# Side-chain changes in a minibinder against a Vibrionales outer membrane protein

The target is an outer membrane beta-barrel domain-containing protein from Vibrionales.

Target sequence: MNITSKRILALTTLATLAASGQVLAEGRNNSIEAGATFVGGNEMFALGYSRDLGNNIVTGGGVFFGDNAVDMSESNDQDAWGMYANVGYRFEIAEFDIIPKIGLNYFNADVDIKSGEHSGESMNIDNIYASIGGTVNWRMVGLTVDYGKINDSAINPMTNKKFEEDVVRATLSFNF

The modelled site combines the target's largely helical N-terminal stretch, rich in leucine, alanine and threonine, with a neighboring patch of beta strands. The binder has 76 residues and three helices.

Starting binder sequence: SPFIDGLFDFQKRRYRRVRDSSGDPDDRAFLNRLLKSTDDAQAEARAAGGDLRKAAAIKHDQVFSNLFAIAADPDN

A model of the two together, with the target as the first chain:
Amino acid sequence: MNITSKRILALTTLATLAASGQVLAEGRNNSIEAGATFVGGNEMFALGYSRDLGNNIVTGGGVFFGDNAVDMSESNDQDAWGMYANVGYRFEIAEFDIIPKIGLNYFNADVDIKSGEHSGESMNIDNIYASIGGTVNWRMVGLTVDYGKINDSAINPMTNKKFEEDVVRATLSFNF
Amino acid sequence: SPFIDGLFDFQKRRYRRVRDSSGDPDDRAFLNRLLKSTDDAQAEARAAGGDLRKAAAIKHDQVFSNLFAIAADPDN
């Protein structure tokens, strides 16, 4: 399915969560988020959800996906996706919530090379990586930034090197 | 719950529009699977007997299942 249709389906699906979450909400303890996961600077669309368990422990997770997460100098087709889970602790500081977080992430990519001397070759990445970051909430709006690093044994045929990339996720959230 | 039922219906309507506008058989098959999963969850939520919190929890869990499937669907 093309990336635009995937974004529409994912946004529609998440919107119904926000609406149903109003039924479960008790004092602005839920959040939906949208933004990007950047794998070595290549953008993937990210969507997520988090909840305060009622004791300032905040748990959450989401998904990310794209078709150009892995750098290739030749024409290629890519399917890249991932998912994340995180936990943090809410500190109330003035009118802000500051939530340091740690996370566990899964990244999957399948790359088929379509031109050049490596035409017909493929590269597959299947990697679990840790992340660290935090959320700052002001009333109904929040910003999350997370950092991690992928080290995978898969070799990029274009560079003859292992796949090693910094991964940054930045999301905006609606708190309810 | 009419409210939770309406959310399932809205979600299914959007999925059907994407399915019906696609000429790709693989996309149509994927969306038929999403629609079936959503419809099964809607039936479970109806069986909650008017318990709005239980119906909303079923809806909540179904959303995550579908989000994971959408993210992992191969790009064409």

All structures and binding effects described here are computed estimates, which only experiments could confirm. Each round mutates the current lead, the best design so far, and is compared with it.

## Round 1: P74I

Pro74, in the binder's tail, shares a backbone hydrogen bond with target Met1. With isoleucine there, the design comes out far behind in the prediction. No reliable bound arrangement emerges, perhaps because proline's ring is needed to hold the tail in shape.

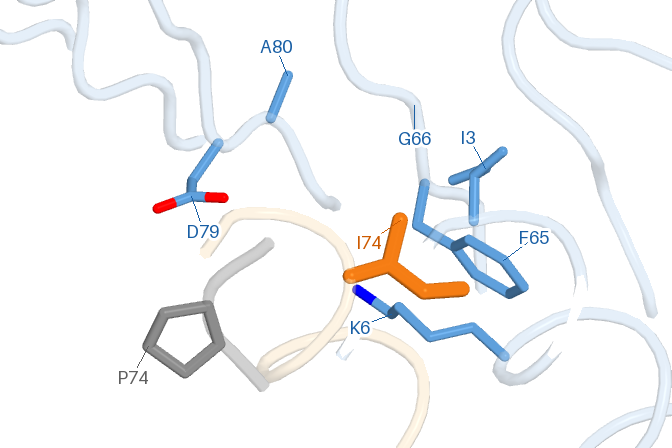
P74I overlaid on the lead's pose near target Ile3, Lys6 and Asp79, with the old side chain gray, the new one orange and target residues blue. In every panel, a dashed line is a polar contact in that particular model; the description keeps to bonds found in a majority of the models.

## Round 2: F3Y and I70D

Binder Phe3, in helix 1, rests against target Ala19 and Val23. Binder Ile70, in helix 3, touches target Lys6, Leu9 and Ala10, and its backbone hydrogen-bonds to Lys6. Together the mutations are computed to be highly unfavorable, and the binder's placement becomes uncertain. Burying a charge could be costly, but this pair alone cannot assign blame.

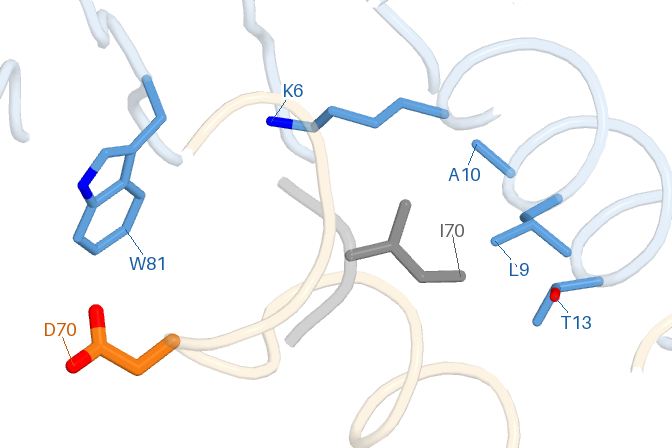
I70D overlaid on the lead's pose, with target Lys6, Leu9 and Ala10.

## Round 3: F3Y

Binder Phe3, beside target Ala19 and Val23, now becomes tyrosine on its own. The modelled interaction gets stronger, and F3Y joins the current lead. The ring keeps both contacts and adds a hydrogen bond to the Ala19 backbone, the likely source of the gain.

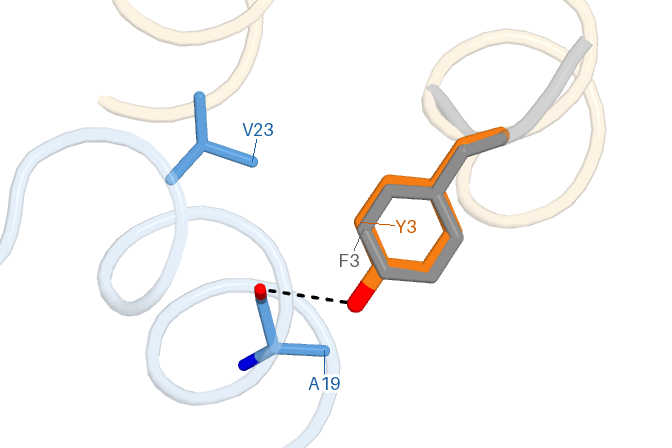
F3Y beside target Ala19 and Val23.

## Round 4: F64L

Phe64, in binder helix 3, lies against target Leu17 and Tyr49, spanning helix and strand. Leucine comes out behind in the prediction. It makes no lasting contact with the target, which suggests that this position needs an aromatic ring's reach as well as hydrophobicity.

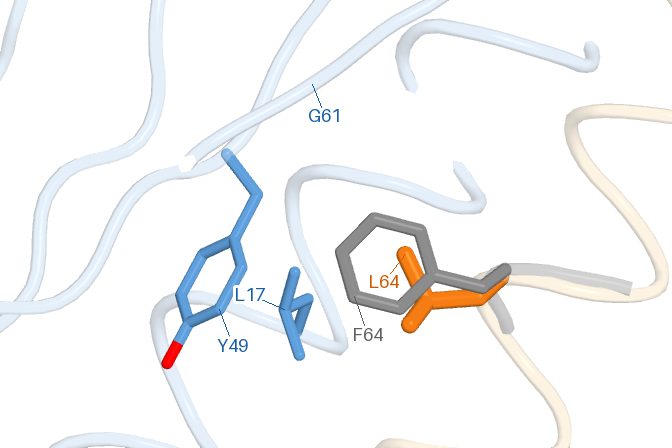
F64L with target Leu17, Tyr49 and Gly61.

## Round 5: A71Y

Ala71, late in binder helix 3, touches target Val63 and hydrogen-bonds through its backbone to target Lys6. With tyrosine, the modelled interaction gets much weaker. The complex cannot be predicted with confidence, plausibly because the large ring has no room between the target's helix and strands.

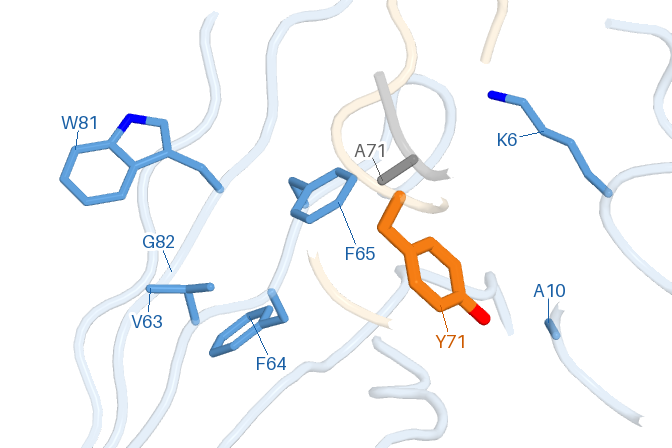
A71Y among target Lys6, Val63, Phe65 and Trp81.

## Round 6: A71G

Glycine removes the methyl group that binder Ala71 sets against target Val63. This is computed to be very unfavorable. The backbone bond to target Lys6 survives, but the Val63 contact goes, and new contacts elsewhere with target Met1 and Gly66 do not compensate. Alanine seems to fill a small space while supporting the helix better than flexible glycine.

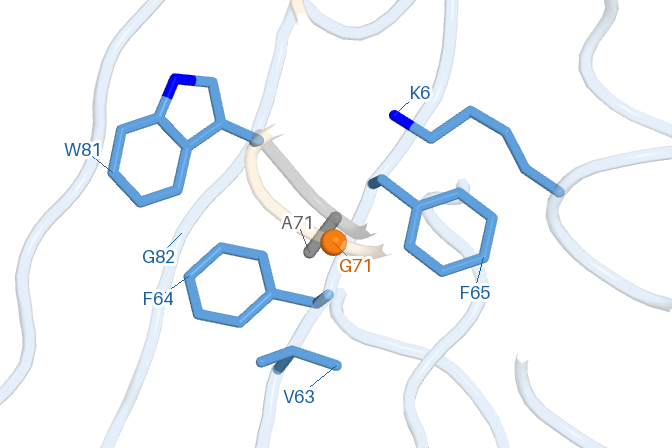
A71G with target Lys6, Val63 and Trp81.

## Round 7: L67K

Leu67, in binder helix 3, nestles against target Ala10 and Thr13. The prediction puts the lysine variant far behind, with no dependable binding geometry. A likely reason is that lysine's charge would have to shed water in a mostly nonpolar spot.

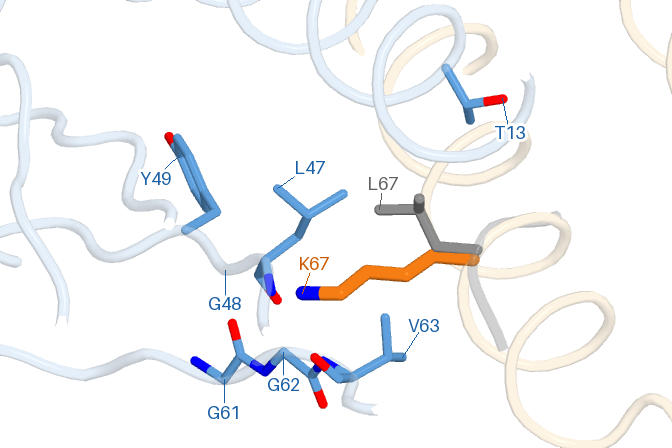
L67K overlaid on the lead's pose, near target Thr13, Tyr49 and Val63.

## Round 8: Q11Y

In the current lead, Gln11 of helix 1 hydrogen-bonds to target Thr16. Tyrosine makes the modelled interaction far weaker and leaves the binder's position unresolved. Its rigid, bulky ring probably cannot reproduce the bond that slender glutamine makes.

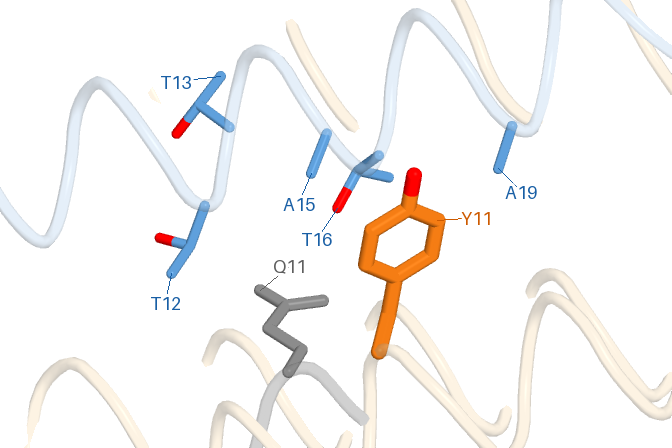
Q11Y near target Thr12, Thr13 and Thr16.

## Round 9: F68I

Phe68, in binder helix 3, meets the target's strands at Val63 and Met83. Isoleucine is computed to be favorable and is carried forward. Ile68 touches target Trp81 and Met83, while binder Leu67 gains target Val63 and binder Ala71 gains target Phe65 and Trp81. The smaller side chain may let this end of the helix settle closer to the strands.

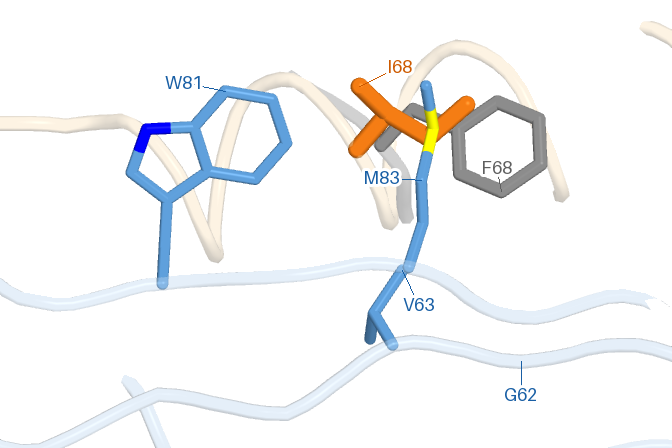
F68I with target Val63, Trp81 and Met83.

## Round 10: I70Q

Binder Ile70 sits against target Lys6, Leu9 and Ala10. Changing it to glutamine leaves the design well behind in the prediction, without a trustworthy model of the complex. Glutamine is uncharged and generally suits helices, so the likely problem is a polar amide replacing snug hydrocarbon packing.

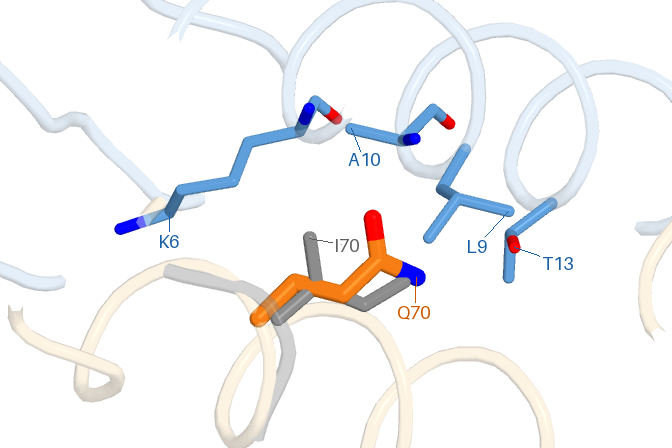
I70Q overlaid on the lead's pose, beside target Lys6, Leu9 and Ala10.

## Round 11: I70D

Aspartate, now the only mutation, replaces binder Ile70 beside target Lys6, Leu9 and Ala10. The modelled interaction gets much weaker, and no clear docking arrangement results. Any attraction to Lys6 apparently cannot repay the lost nonpolar packing. This fits the glutamine result and suggests that I70D is enough to explain round 2.

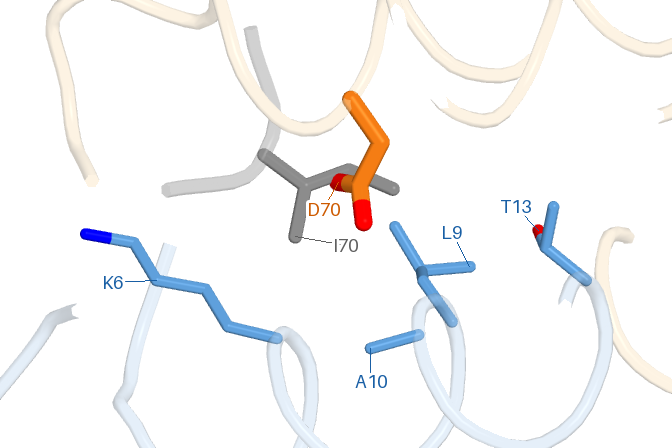
I70D with target Lys6, Leu9, Ala10 and Thr13.

## Round 12: V63A and D75S

The binder's own Val63, in helix 3, touches target Thr13 and Leu17. Its tail residue Asp75 makes a backbone hydrogen bond to target Asp79 but lies near the like charges of target Asp67 and Asp79. The pair comes out ahead in the prediction, and both mutations enter the current lead.

Ala63 retains only the Leu17 contact, while Ser75 keeps the backbone bond without the charge. Elsewhere, binder Phe10 gains target Thr12, and binder Arg53 and Ala57 make new contacts with target Leu24. Binder Tyr3 loses target Ala19, hydrogen bond included, and binder Ile4 loses target Ser20. Relief of repulsion is a plausible explanation, as is a reseated helix, but neither mutation is tested alone.

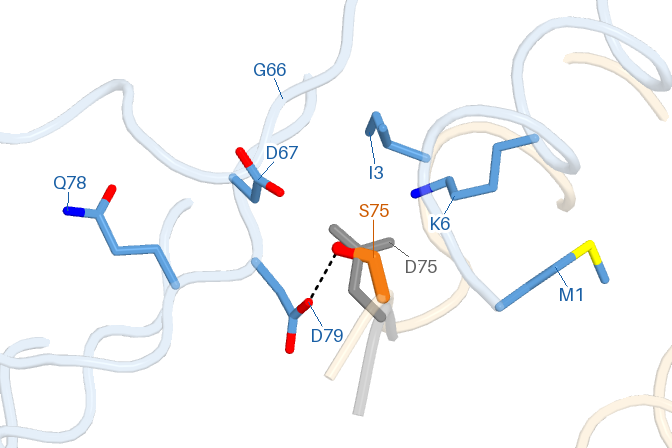
D75S near target Lys6, Asp67 and Asp79.

## Round 13: F64Y

Binder Phe64 now touches only target Leu17. With tyrosine, the modelled interaction is about the same, so the current lead keeps phenylalanine. The Leu17 contact persists, though binder Ala57 loses target Leu24 and binder His60 loses its backbone bond to target Ser20. Given the leucine result, the ring appears to matter and the hydroxyl to add little.

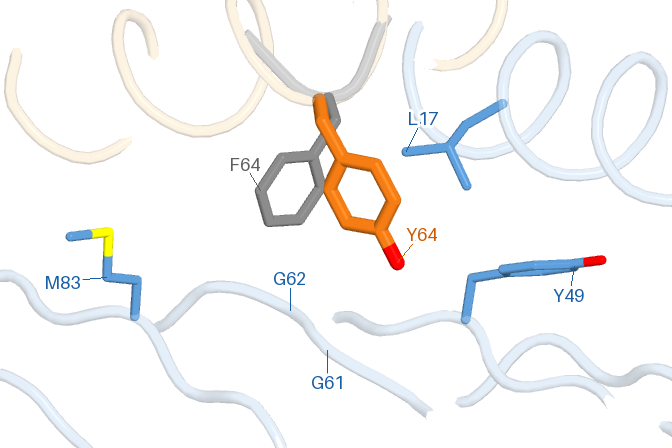
F64Y with target Leu17, Tyr49 and Met83.

## Round 14: Y3W

Binder Tyr3 at this stage leans on target Val23 alone. Tryptophan is computed to be strongly unfavorable, and the binder has no well-defined placement. The double ring may be too large where phenylalanine and tyrosine fit, although the contacts do not explain so large an effect.

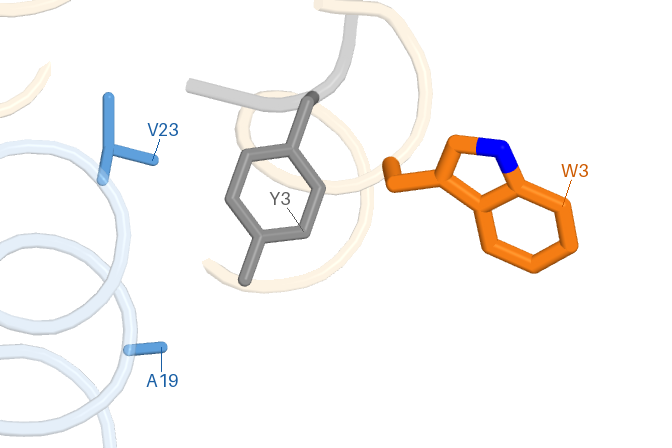
Y3W overlaid on the lead's pose, beside target Ala19 and Val23.

## Round 15: H60F

His60, in binder helix 3, contacts target Leu17, Gly21, Leu24 and Tyr49, and hydrogen-bonds to target Ser20 and the backbones of Leu17 and Gly21. Phenylalanine comes out roughly level in the prediction, so histidine stays. Phe60 preserves the packing and a backbone bond to Ser20 but loses the side-chain bonds. Binder Arg14 gains target Ile8, while binder Lys59 loses its packing against target Thr16. Filling this space with a ring may matter more than the polar bonds.

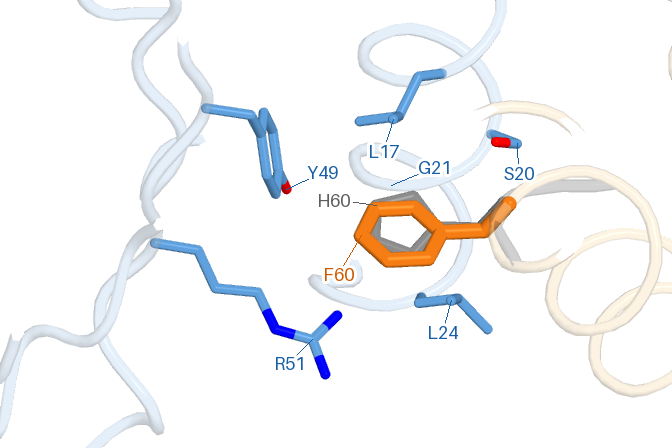
H60F among target Leu17, Ser20, Gly21, Leu24 and Tyr49.

## The resulting design

The best design is the one from round 12, carrying F3Y, V63A, F68I and D75S. It comes out far ahead of the start in the prediction, with a confidently modelled interface.

Final binder sequence: SPYIDGLFDFQKRRYRRVRDSSGDPDDRAFLNRLLKSTDDAQAEARAAGGDLRKAAAIKHDQAFSNLIAIAADPSN

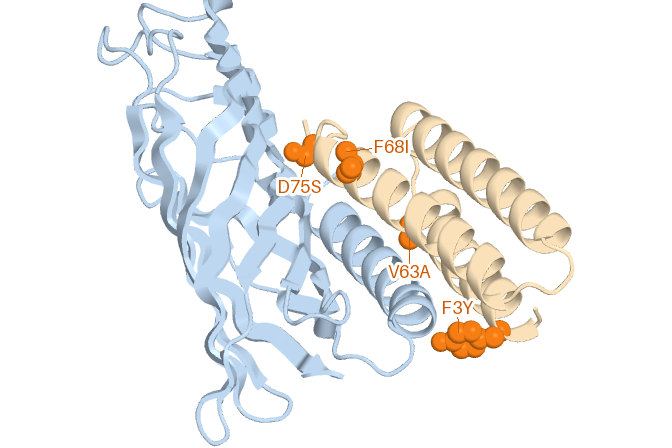
The whole final complex, with the target pale blue, the binder pale orange and side chains that differ from the start as orange spheres.

## What this target wants from a binder

The predictions favor a closely fitted, mostly nonpolar face on binder helix 3. Leu67 and Ile70 supply aliphatic packing around target Ala10, while Ile68 and the small Ala71 meet the strands around target Trp81. Near target Leu17, rings suit binder positions 60 (histidine or phenylalanine) and 64 (phenylalanine or tyrosine).

In binder helix 1, they favor tyrosine at position 3, beside target Val23, and glutamine at 11, bonding to target Thr16. In the tail they favor Pro74, with neutral Ser75 near the target's aspartates supported only in combination with Ala63.

The computed results argue against lysine at binder position 67, polar or charged residues at 70, leucine at 64, glycine at 71, and oversized side chains at 3, 11 or 71.